# Editing a nanobody against R-phycoerythrin subunit beta

The target, R-phycoerythrin subunit beta (CpeB) from Prochlorococcus marinus subsp. pastoris: MTVSKSNQILSNDRDLENISNKNIEDIKEFINTANSRLDAIDSITNNSHAIAADAVTAMICENQDSVNTKISLDTTNKMSVCLRDGEIILRIVSYLLISDDESVLSKNCLKDLKNTYLALGVPLKNAIRVFELMRDATISDLKSTVNSMKGEKEFLSDLISNTEFQFERIINLLR

The starting nanobody: QLQLVESGGGLVQPGGSLRLSCEASGFTFSSYTMGWYRQAPGKQRELVAFISTGGSTHYADSVKGRFTISRDNAKNTVYLQMNSLRPEDTAIYYCATYTWEGYTLFDYWGKGTPVTVSS

This is the structural model for those sequences.
């Protein structure tokens, strides 16, 4: 948690000599890590359509009957809702990874997501599967982005864990 | 206009290998989920494998561990490496692609390439 590290640095500043070179280097490392972390999170937003579209297409293909390889208009219309919502959810996850402000989940009416899908005839099992696939693709995107970076990469494990946590909260709205 | 051309089919002995290729033209290849389907004589067309735009793969249970789907976006080509071929793999193999244009999903199909596995 970047907030915890910031508070830890500030709590160590009891006199002028403790503010000096050691605390400055800790602050520089905190800033470099925060910038790299933000760049990784920004990749999720930039790739949001591709991540969501891949997840919906993969779910559709996993559920194709061997007898019926043609994707019906009804399936496309129902799953286009999941695509649109998936893009929104990826932006919400990105925000949560930056801020930890849980109020966005209430404000954006995600609590009504289950009832909305039931009313539209979107099978909840399929929607859950799409969001699981999006979670996995998001983690893959984070790994790829961070592994291409130079410098400290210790934040990747925490970023993955937080991503899994946020997606699990959103998926539980459909359970 | 998007076109898909399959190649690499032929006659092979059981236990042999073939590599199918599907070259796409007319649109940017990296924007498409690509799939391989097959249709044996007297049977309905079935999914063999697909690969997403992000590179995630899926296989039918009957081919898992023996077939590998891959893509080369620089060549606008998707491949199906078929190993340990069996007579029941005999079919016409079709390349298909899926793309979202806005919130509408489109699918496009090639003409197929025949694969025969026999002694």
């Amino acid at each position: 948690m970047t907030v915890s590290k910031s508070n830890q640095i500030l709590s160590n500043d009891r006199d002028l000599e403790n503010i000096s070179n050691k605390n400055i280097e800790d602050i520089k490392e905190f800033i470099n890590t925060a910038n790299s972390r933000l760049d990784a999170i920004d990749s999720i937003t930039n790739n949001s359509h591709a991540i969501a579209a891949d997840a919906v297409t993969a779910m559709i293909c996993e559920n194709q009957d061997s007898v019926n390889t043609k994707i019906s208009l009804d399936t496309t219309n129902k799953m286009s809702v999941c695509l649109r919502d998936g893009e929104i959810i990826l932006r919400i996850v990105s925000y949560l990874l930056i801020s930890d402000d849980e109020s966005v989940l209430s404000k954006n009416c995600l609590k009504d997501l289950k009832n909305t899908y039931l009313a539209l005839g979107v099978p909840l099992k399929n929607a859950i599967r799409v969001f699981e696939l999006m979670r996995d693709a998001t983690i893959s995107d984070l790994k790829s982005t961070v592994n291409s970076m130079k410098g400290e990469k210790e934040f990747l494990s925490d970023l993955i864990s937080n991503t899994e946590f946020q997606f699990e909260r959103i998926i539980n709205l459909l359970r | 206009q998007l076109q898909l051309v399959e190649s690499g089919g032929g006659l092979v002995q059981p236990g042999g290998s073939l590599r199918l290729s599907c070259e796409a033209s007319g649109f940017t290849f990296s924007s498409y989920t690509m799939g391989w389907y097959r249709q044996a004589p007297g049977k309905q067309r079935e999914l063999v494998a697909f690969i997403s735009t992000g590179g995630s793969t899926h296989y039918a249970d009957s081919v898992k561990g023996r077939f590998t789907i891959s893509r080369d976006n620089a060549k606008n080509t998707v491949y199906l490496q078929m190993n340990s071929l069996r007579p029941e793999d005999t079919a016409i193999y079709y390349c298909a692609t899926y793309t979202w244009e806005g919130y509408t999903l489109f699918d496009y199909w090639g003409k197929g390439t025949p694969v025969t596995v026999s002694s």

The site is mostly helical. Target Asp54 and Glu62 flank a stretch of small side chains (Thr57, Ala58, Cys61), a loop carries Ile71, and the next helix presents Leu83 and Glu87. The binder's CDR2 lies along the first stretch, its framework meets the loop, and CDR3 reaches the next helix with Trp100 and Tyr103.

Every structure here is modelled, and every verdict on binding is predicted from those models rather than measured. Numbering is sequential along each chain, with no antibody scheme, and edits always refer to the binder.

## CDR2 and the CDR3 side of the site

Round 1 makes H58N and D107Q. Binder His58 rests against target Glu62, while Asp107 in CDR3 has no regular partner. The pair probably makes a looser binder than the starting design, our first reference, though this prediction is uncertain. Asn58 only grazes Glu62, and Gln107 brushes target Thr69. The smaller amide may cover the glutamate less well than the ring, but the edits cannot be separated. Neither is kept.

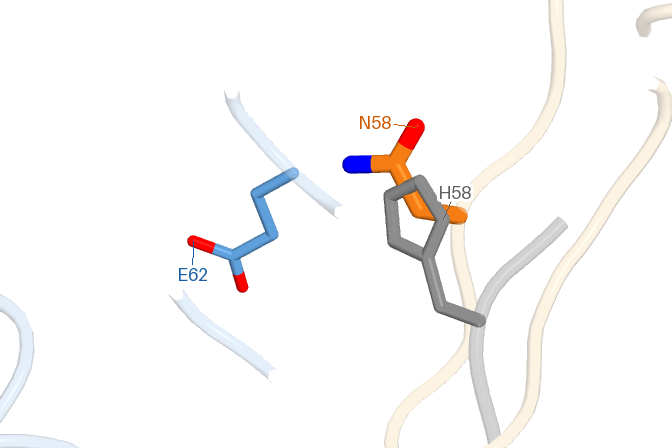
H58N beside target Glu62, with the old side chain gray, the new one orange and target residues blue. These views use one predicted model apiece and draw its polar contacts as dashes; the discussion ignores those that don't recur across predictions.

Round 2 tries S56L, at a CDR2 serine with no lasting target contact. The prediction is that it strengthens binding, and it becomes the reference. Leu56 lightly touches target Leu133. A larger nonpolar side chain could shield some helix surface from water, although so faint a contact hardly explains the whole gain.

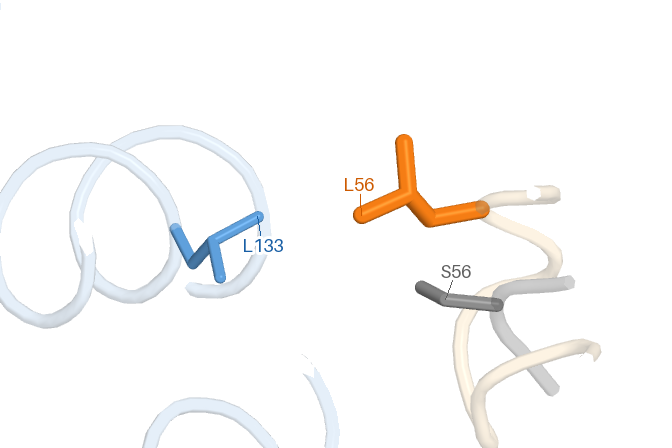
S56L with target Leu133.

Round 3 combines T53H, L56S and H58N. Binder Thr53 hydrogen-bonds to target Asp54 through both backbone and side chain, while Leu56 and His58 meet target Leu133 and Glu62. The binder with these edits is predicted to underperform the reference. His53 keeps the backbone bond, loses the side-chain one, and reaches target Ala137 and Asp141, bonding to the latter. Ser56 bonds to target Arg129, and Asn58 skims Glu62. These new polar contacts apparently fail to repay what is given up, so the set is dropped.

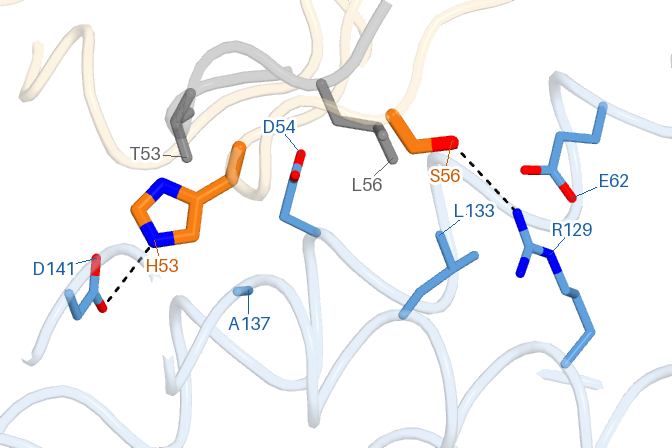
T53H and L56S among target Asp54, Glu62, Arg129, Leu133, Ala137 and Asp141.

Round 4 pairs L56S and H58N, again beside target Leu133 and Glu62, with E101K at a CDR3 glutamate that has no steady partner. This form is computed to perform worse than the reference and is discarded. Neither Lys101 nor Ser56 engages the target, and Asn58 hardly reaches Glu62. The charge reversal seems to offer nothing to offset the thinner CDR2 contact.

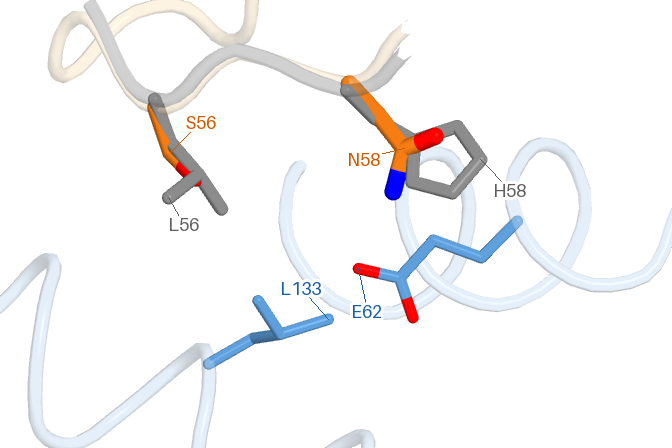
L56S and H58N with target Glu62 and Leu133.

Round 5 takes the same two CDR2 edits and adds L105F, where binder Leu105 leans on target Ile71. The trio likely makes a looser binder in the model, so the reference stands. Phe105 spreads across target Ile60, Ile71 and Thr76, but CDR2 loses contact as before, and framework Tyr37 gives up its hydrogen bond to target Gln64. Those losses could mask whatever the ring contributes.

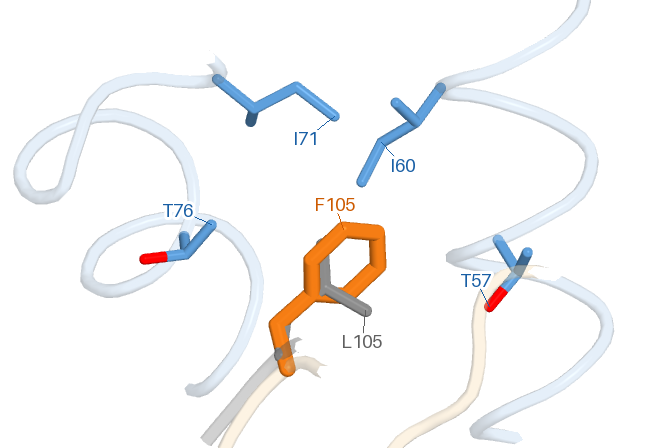
L105F with target Thr57, Ile60, Ile71 and Thr76.

## Along the helix from Asp54 to Glu62

Round 6 makes S52T alone, at a binder serine that just reaches target Asp54. My guess from the model is that it leaves binding unchanged. Thr52 sits more fully against Asp54, and the backbone of binder Gly54 bonds to target Ser140. The extra methyl appears to fit without adding much, and the reference keeps serine.

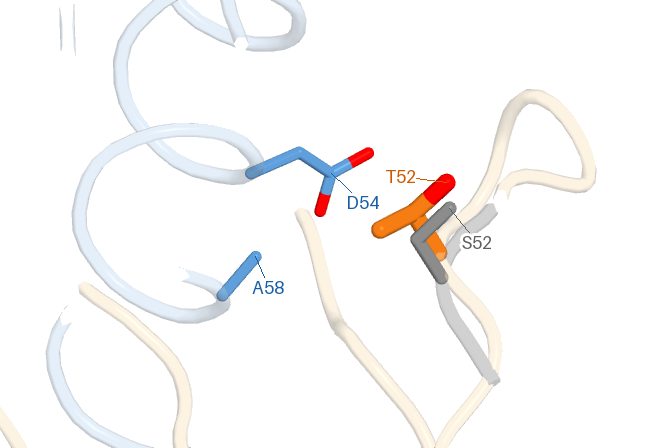
S52T beside target Asp54 and Ala58.

Round 7 brings F50W and D107E. Binder Phe50 covers target Ala58, Cys61 and Glu62, while Asp107 is unengaged. The edited binder is predicted to outbind the reference, and both edits carry forward. Trp50 retains that coverage, extends to target Leu133 and hydrogen-bonds to Glu62, which an indole NH can do and a phenyl ring cannot. Glu107, longer by a methylene, lies against target Ile71 and bonds to its backbone. Binder Thr33 and Tyr37 also gain bonds to the target backbone. Both edits plausibly help through added reach, but neither is isolated.

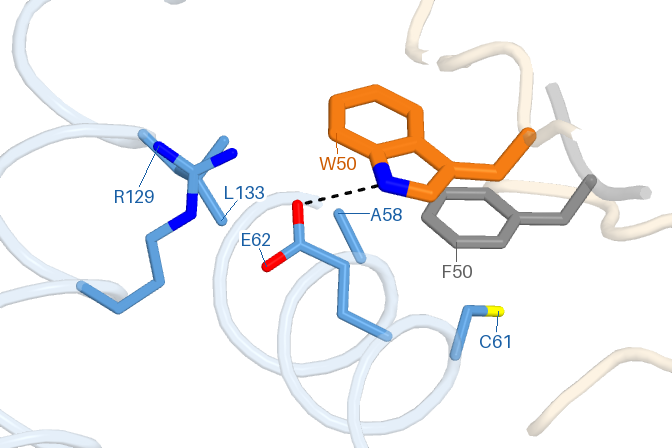
F50W with target Ala58, Cys61, Glu62, Arg129 and Leu133.

Round 8 tests T53H by itself, replacing the threonine that nestles against and bonds to target Asp54. This form is expected to perform on a par with the reference and is not adopted. His53 holds only the backbone bond, while framework Arg45 and Leu47 gain contacts elsewhere. The threonine hydroxyl may be dispensable, or those shifts may compensate for it.

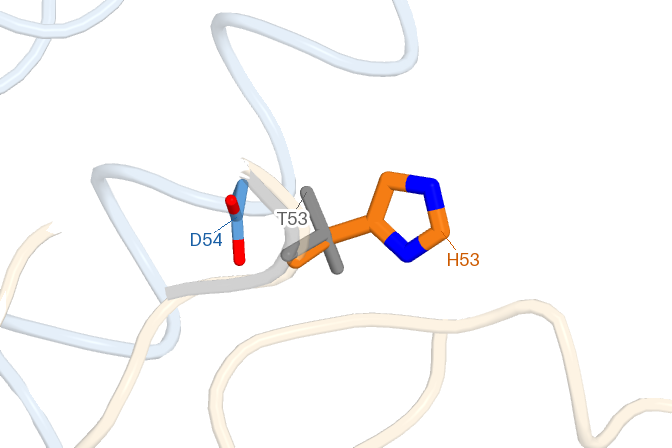
T53H beside target Asp54.

Round 9 applies L56S, H58N and E107D. Binder Leu56 now lies against target Asp136 and Ala137, His58 against Glu62, and Glu107 against Ile71. By prediction, these edits make a looser binder than the reference, which stays. Ser56 and Asp107 have no stable contacts, and Asn58 is only just within reach of Glu62. Shortening side chains on both flanks probably costs too much interface, even with Trp50 present.

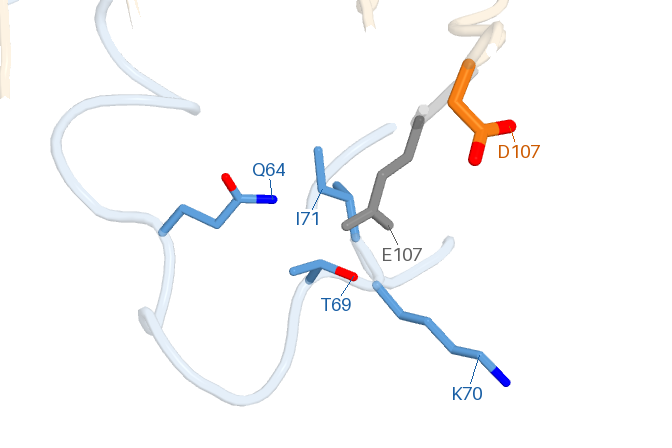
E107D near target Gln64, Thr69, Lys70 and Ile71.

Round 10 makes G35A and S52T, where binder Gly35 and Ser52 make glancing contact with target Cys61 and Asp54, respectively. The model suggests that the pair strengthens binding slightly, and it becomes the reference. Ala35 settles against Cys61 and Thr52 against Asp54, each presumably filling a small gap with a methyl group. S52T alone is neutral in round 6, which hints at alanine, but the background has changed since then.

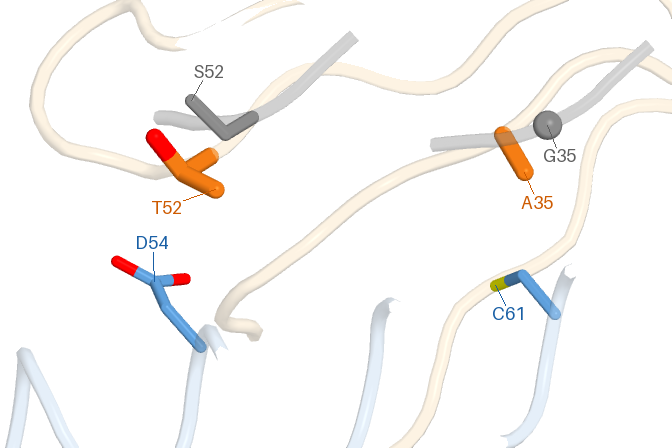
G35A and S52T with target Asp54 and Cys61.

## CDR3, CDR1 and their neighbours

Round 11 combines G54N, Y98V, Y103K, L105Y and E107I. Binder Gly54 brushes target Asp54 and Ser140. Tyr98 covers target Thr57, Ile60, Cys61 and Ile71 and bonds to Gln64, while Tyr103 lies along target Ser80, Leu83 and Arg84 and bonds to Glu87. Leu105 meets target Thr76, and Glu107 holds Ile71. This binder is predicted to underperform the reference slightly and is set aside.

Val98 keeps only Thr57 and Ile60, and Lys103 scarcely engages, forming no salt bridge with Glu87. In exchange, Tyr105 covers a broad patch including target Val56, Ile60 and Met79. Tyr105 and Ile107 pair their backbones with the target loop, and Asn54 bonds to the backbone of target Ala137. These gains may nearly offset the loss of two well-seated tyrosines.

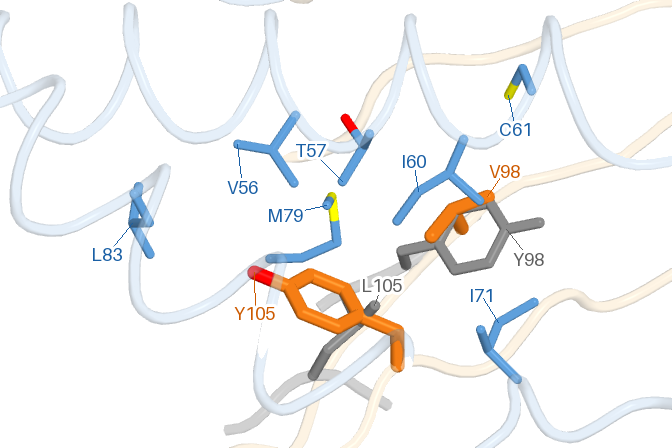
L105Y and Y98V among target Val56, Thr57, Ile60, Cys61, Ile71, Met79 and Leu83.

Round 12 makes Y32A, T33V, W50R and E107V. Binder Tyr32 touches target Ala53, and Thr33 hydrogen-bonds to target Asp54. Trp50 spans target Ala58, Glu62 and Leu133, and Glu107 bonds to Ile71. This form performs worse than the reference in the calculation, and nothing is kept. Ala32 loses contact, Val33 retains only target Thr57, and Val107 merely grazes the loop. Arg50 forms a salt bridge with Glu62 but also sits near target Arg129. Repulsion there, together with the lost hydrogen bonds, could outweigh the new charge pair.

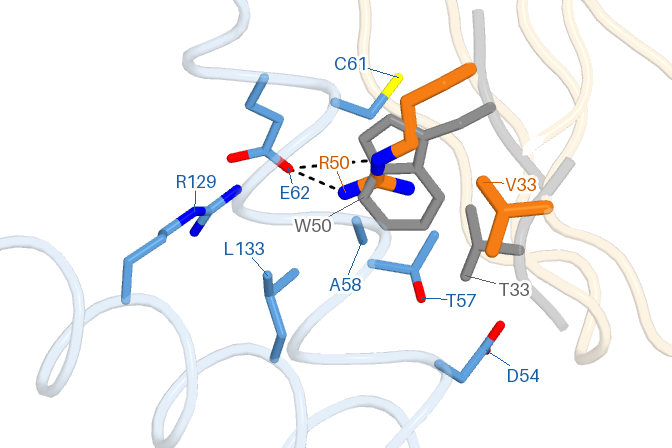
W50R and T33V with target Asp54, Thr57, Ala58, Cys61, Glu62, Arg129 and Leu133.

Round 13 introduces Y32H, H58N, T97A, T104E and Y108H. Binder Tyr32 contacts target Ala53, His58 now only skims target Glu62 and Arg129, and the three CDR3 residues have no regular partners. The set likely makes a slightly tighter binder in the model, and all five edits enter the reference. Asn58 now hydrogen-bonds to Glu62, while the other four make no steady contact. That bond is absent from the earlier Asn58 variants, so asparagine's value may depend on its surroundings. Indirect effects are also possible, since binder Trp50 regains target Cys61 and Trp100 picks up target Thr76.

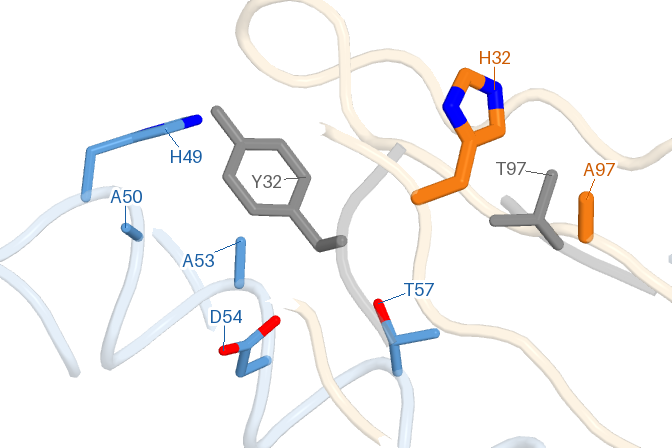
Y32H and T97A with target His49, Ala50, Ala53, Asp54 and Thr57.

Round 14 tries F27S, H32Y and T52V. Binder Phe27 and His32 lack steady contacts, and Thr52 sits against target Asp54. My reading of the prediction is that binding is unchanged, so the reference remains. Ser27 and Tyr32 stay unengaged, and Val52 takes threonine's place against Asp54. Their similar shapes suggest that position 52 does not need a hydroxyl.

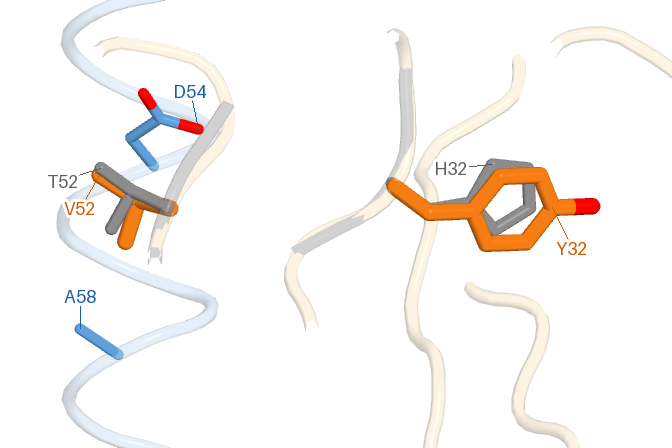
T52V and H32Y with target Asp54 and Ala58.

Round 15 makes L105F alone, with binder Leu105 resting on target Ile71. The edited binder is predicted to match the reference, and leucine stays. Phe105 again adds target Ile60 and Thr76, but binder Tyr98 loses Ile71 and Trp100 loses Thr76. The ring may simply take over surface that its neighbours already cover.

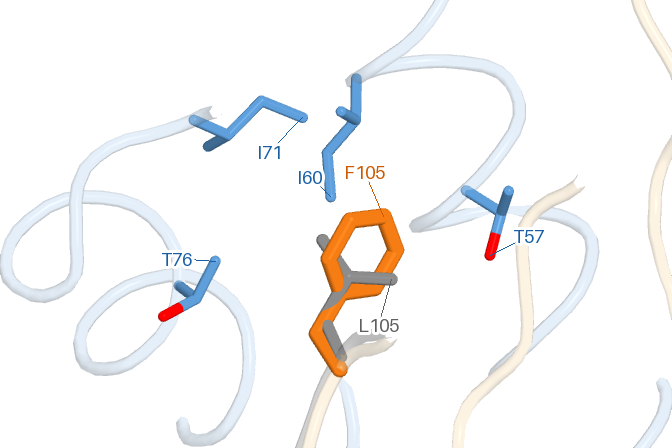
L105F beside target Thr57, Ile60, Ile71 and Thr76.

## The whole interface

The best design comes from round 13 and is predicted to bind far better than the start. It carries Y32H, G35A, F50W, S52T, S56L, H58N, T97A, T104E, D107E and Y108H.

Its sequence: QLQLVESGGGLVQPGGSLRLSCEASGFTFSSHTMAWYRQAPGKQRELVAWITTGGLTNYADSVKGRFTISRDNAKNTVYLQMNSLRPEDTAIYYCAAYTWEGYELFEHWGKGTPVTVSS

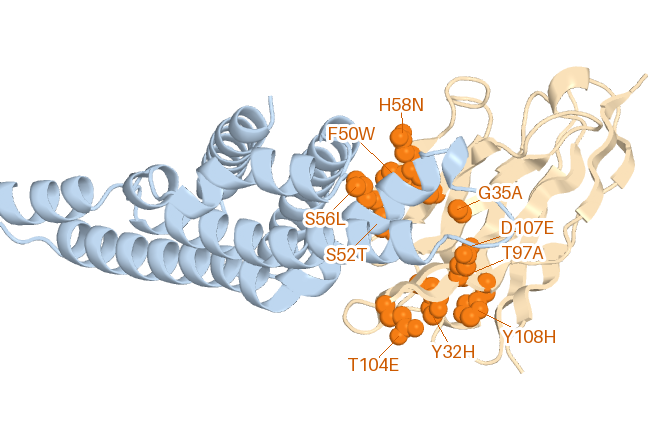
The final complex, with the target pale blue, the binder pale orange and side chains that differ from the start as orange spheres.

The predictions favor a binder that covers the helices with aromatic rings able to donate hydrogen bonds: Trp50 to target Glu62, Trp100 to target Thr57, and Tyr103 to target Glu87. Binder Tyr98 bridges helix and loop. Trp100 is never edited, so its case rests on contacts alone. At the flanks they favor reach, with nonpolar Leu56, the only gain isolated by a single edit, and Glu107 extending to the backbone of target Ile71.

Close to the central helix, the favored binder residues are compact: Ala35 against target Cys61, threonine or valine at 52, and Thr33 and the CDR2 backbone bonding to target Asp54. Asn58 looks useful only where it bonds to Glu62. The predictions disfavor combinations that shorten binder positions 56 and 107, strip the CDR3 tyrosines, or remove the Thr33 hydroxyl while placing a positive charge near target Arg129. Extra bulk at binder position 53 or 105 brings no predicted gain by itself.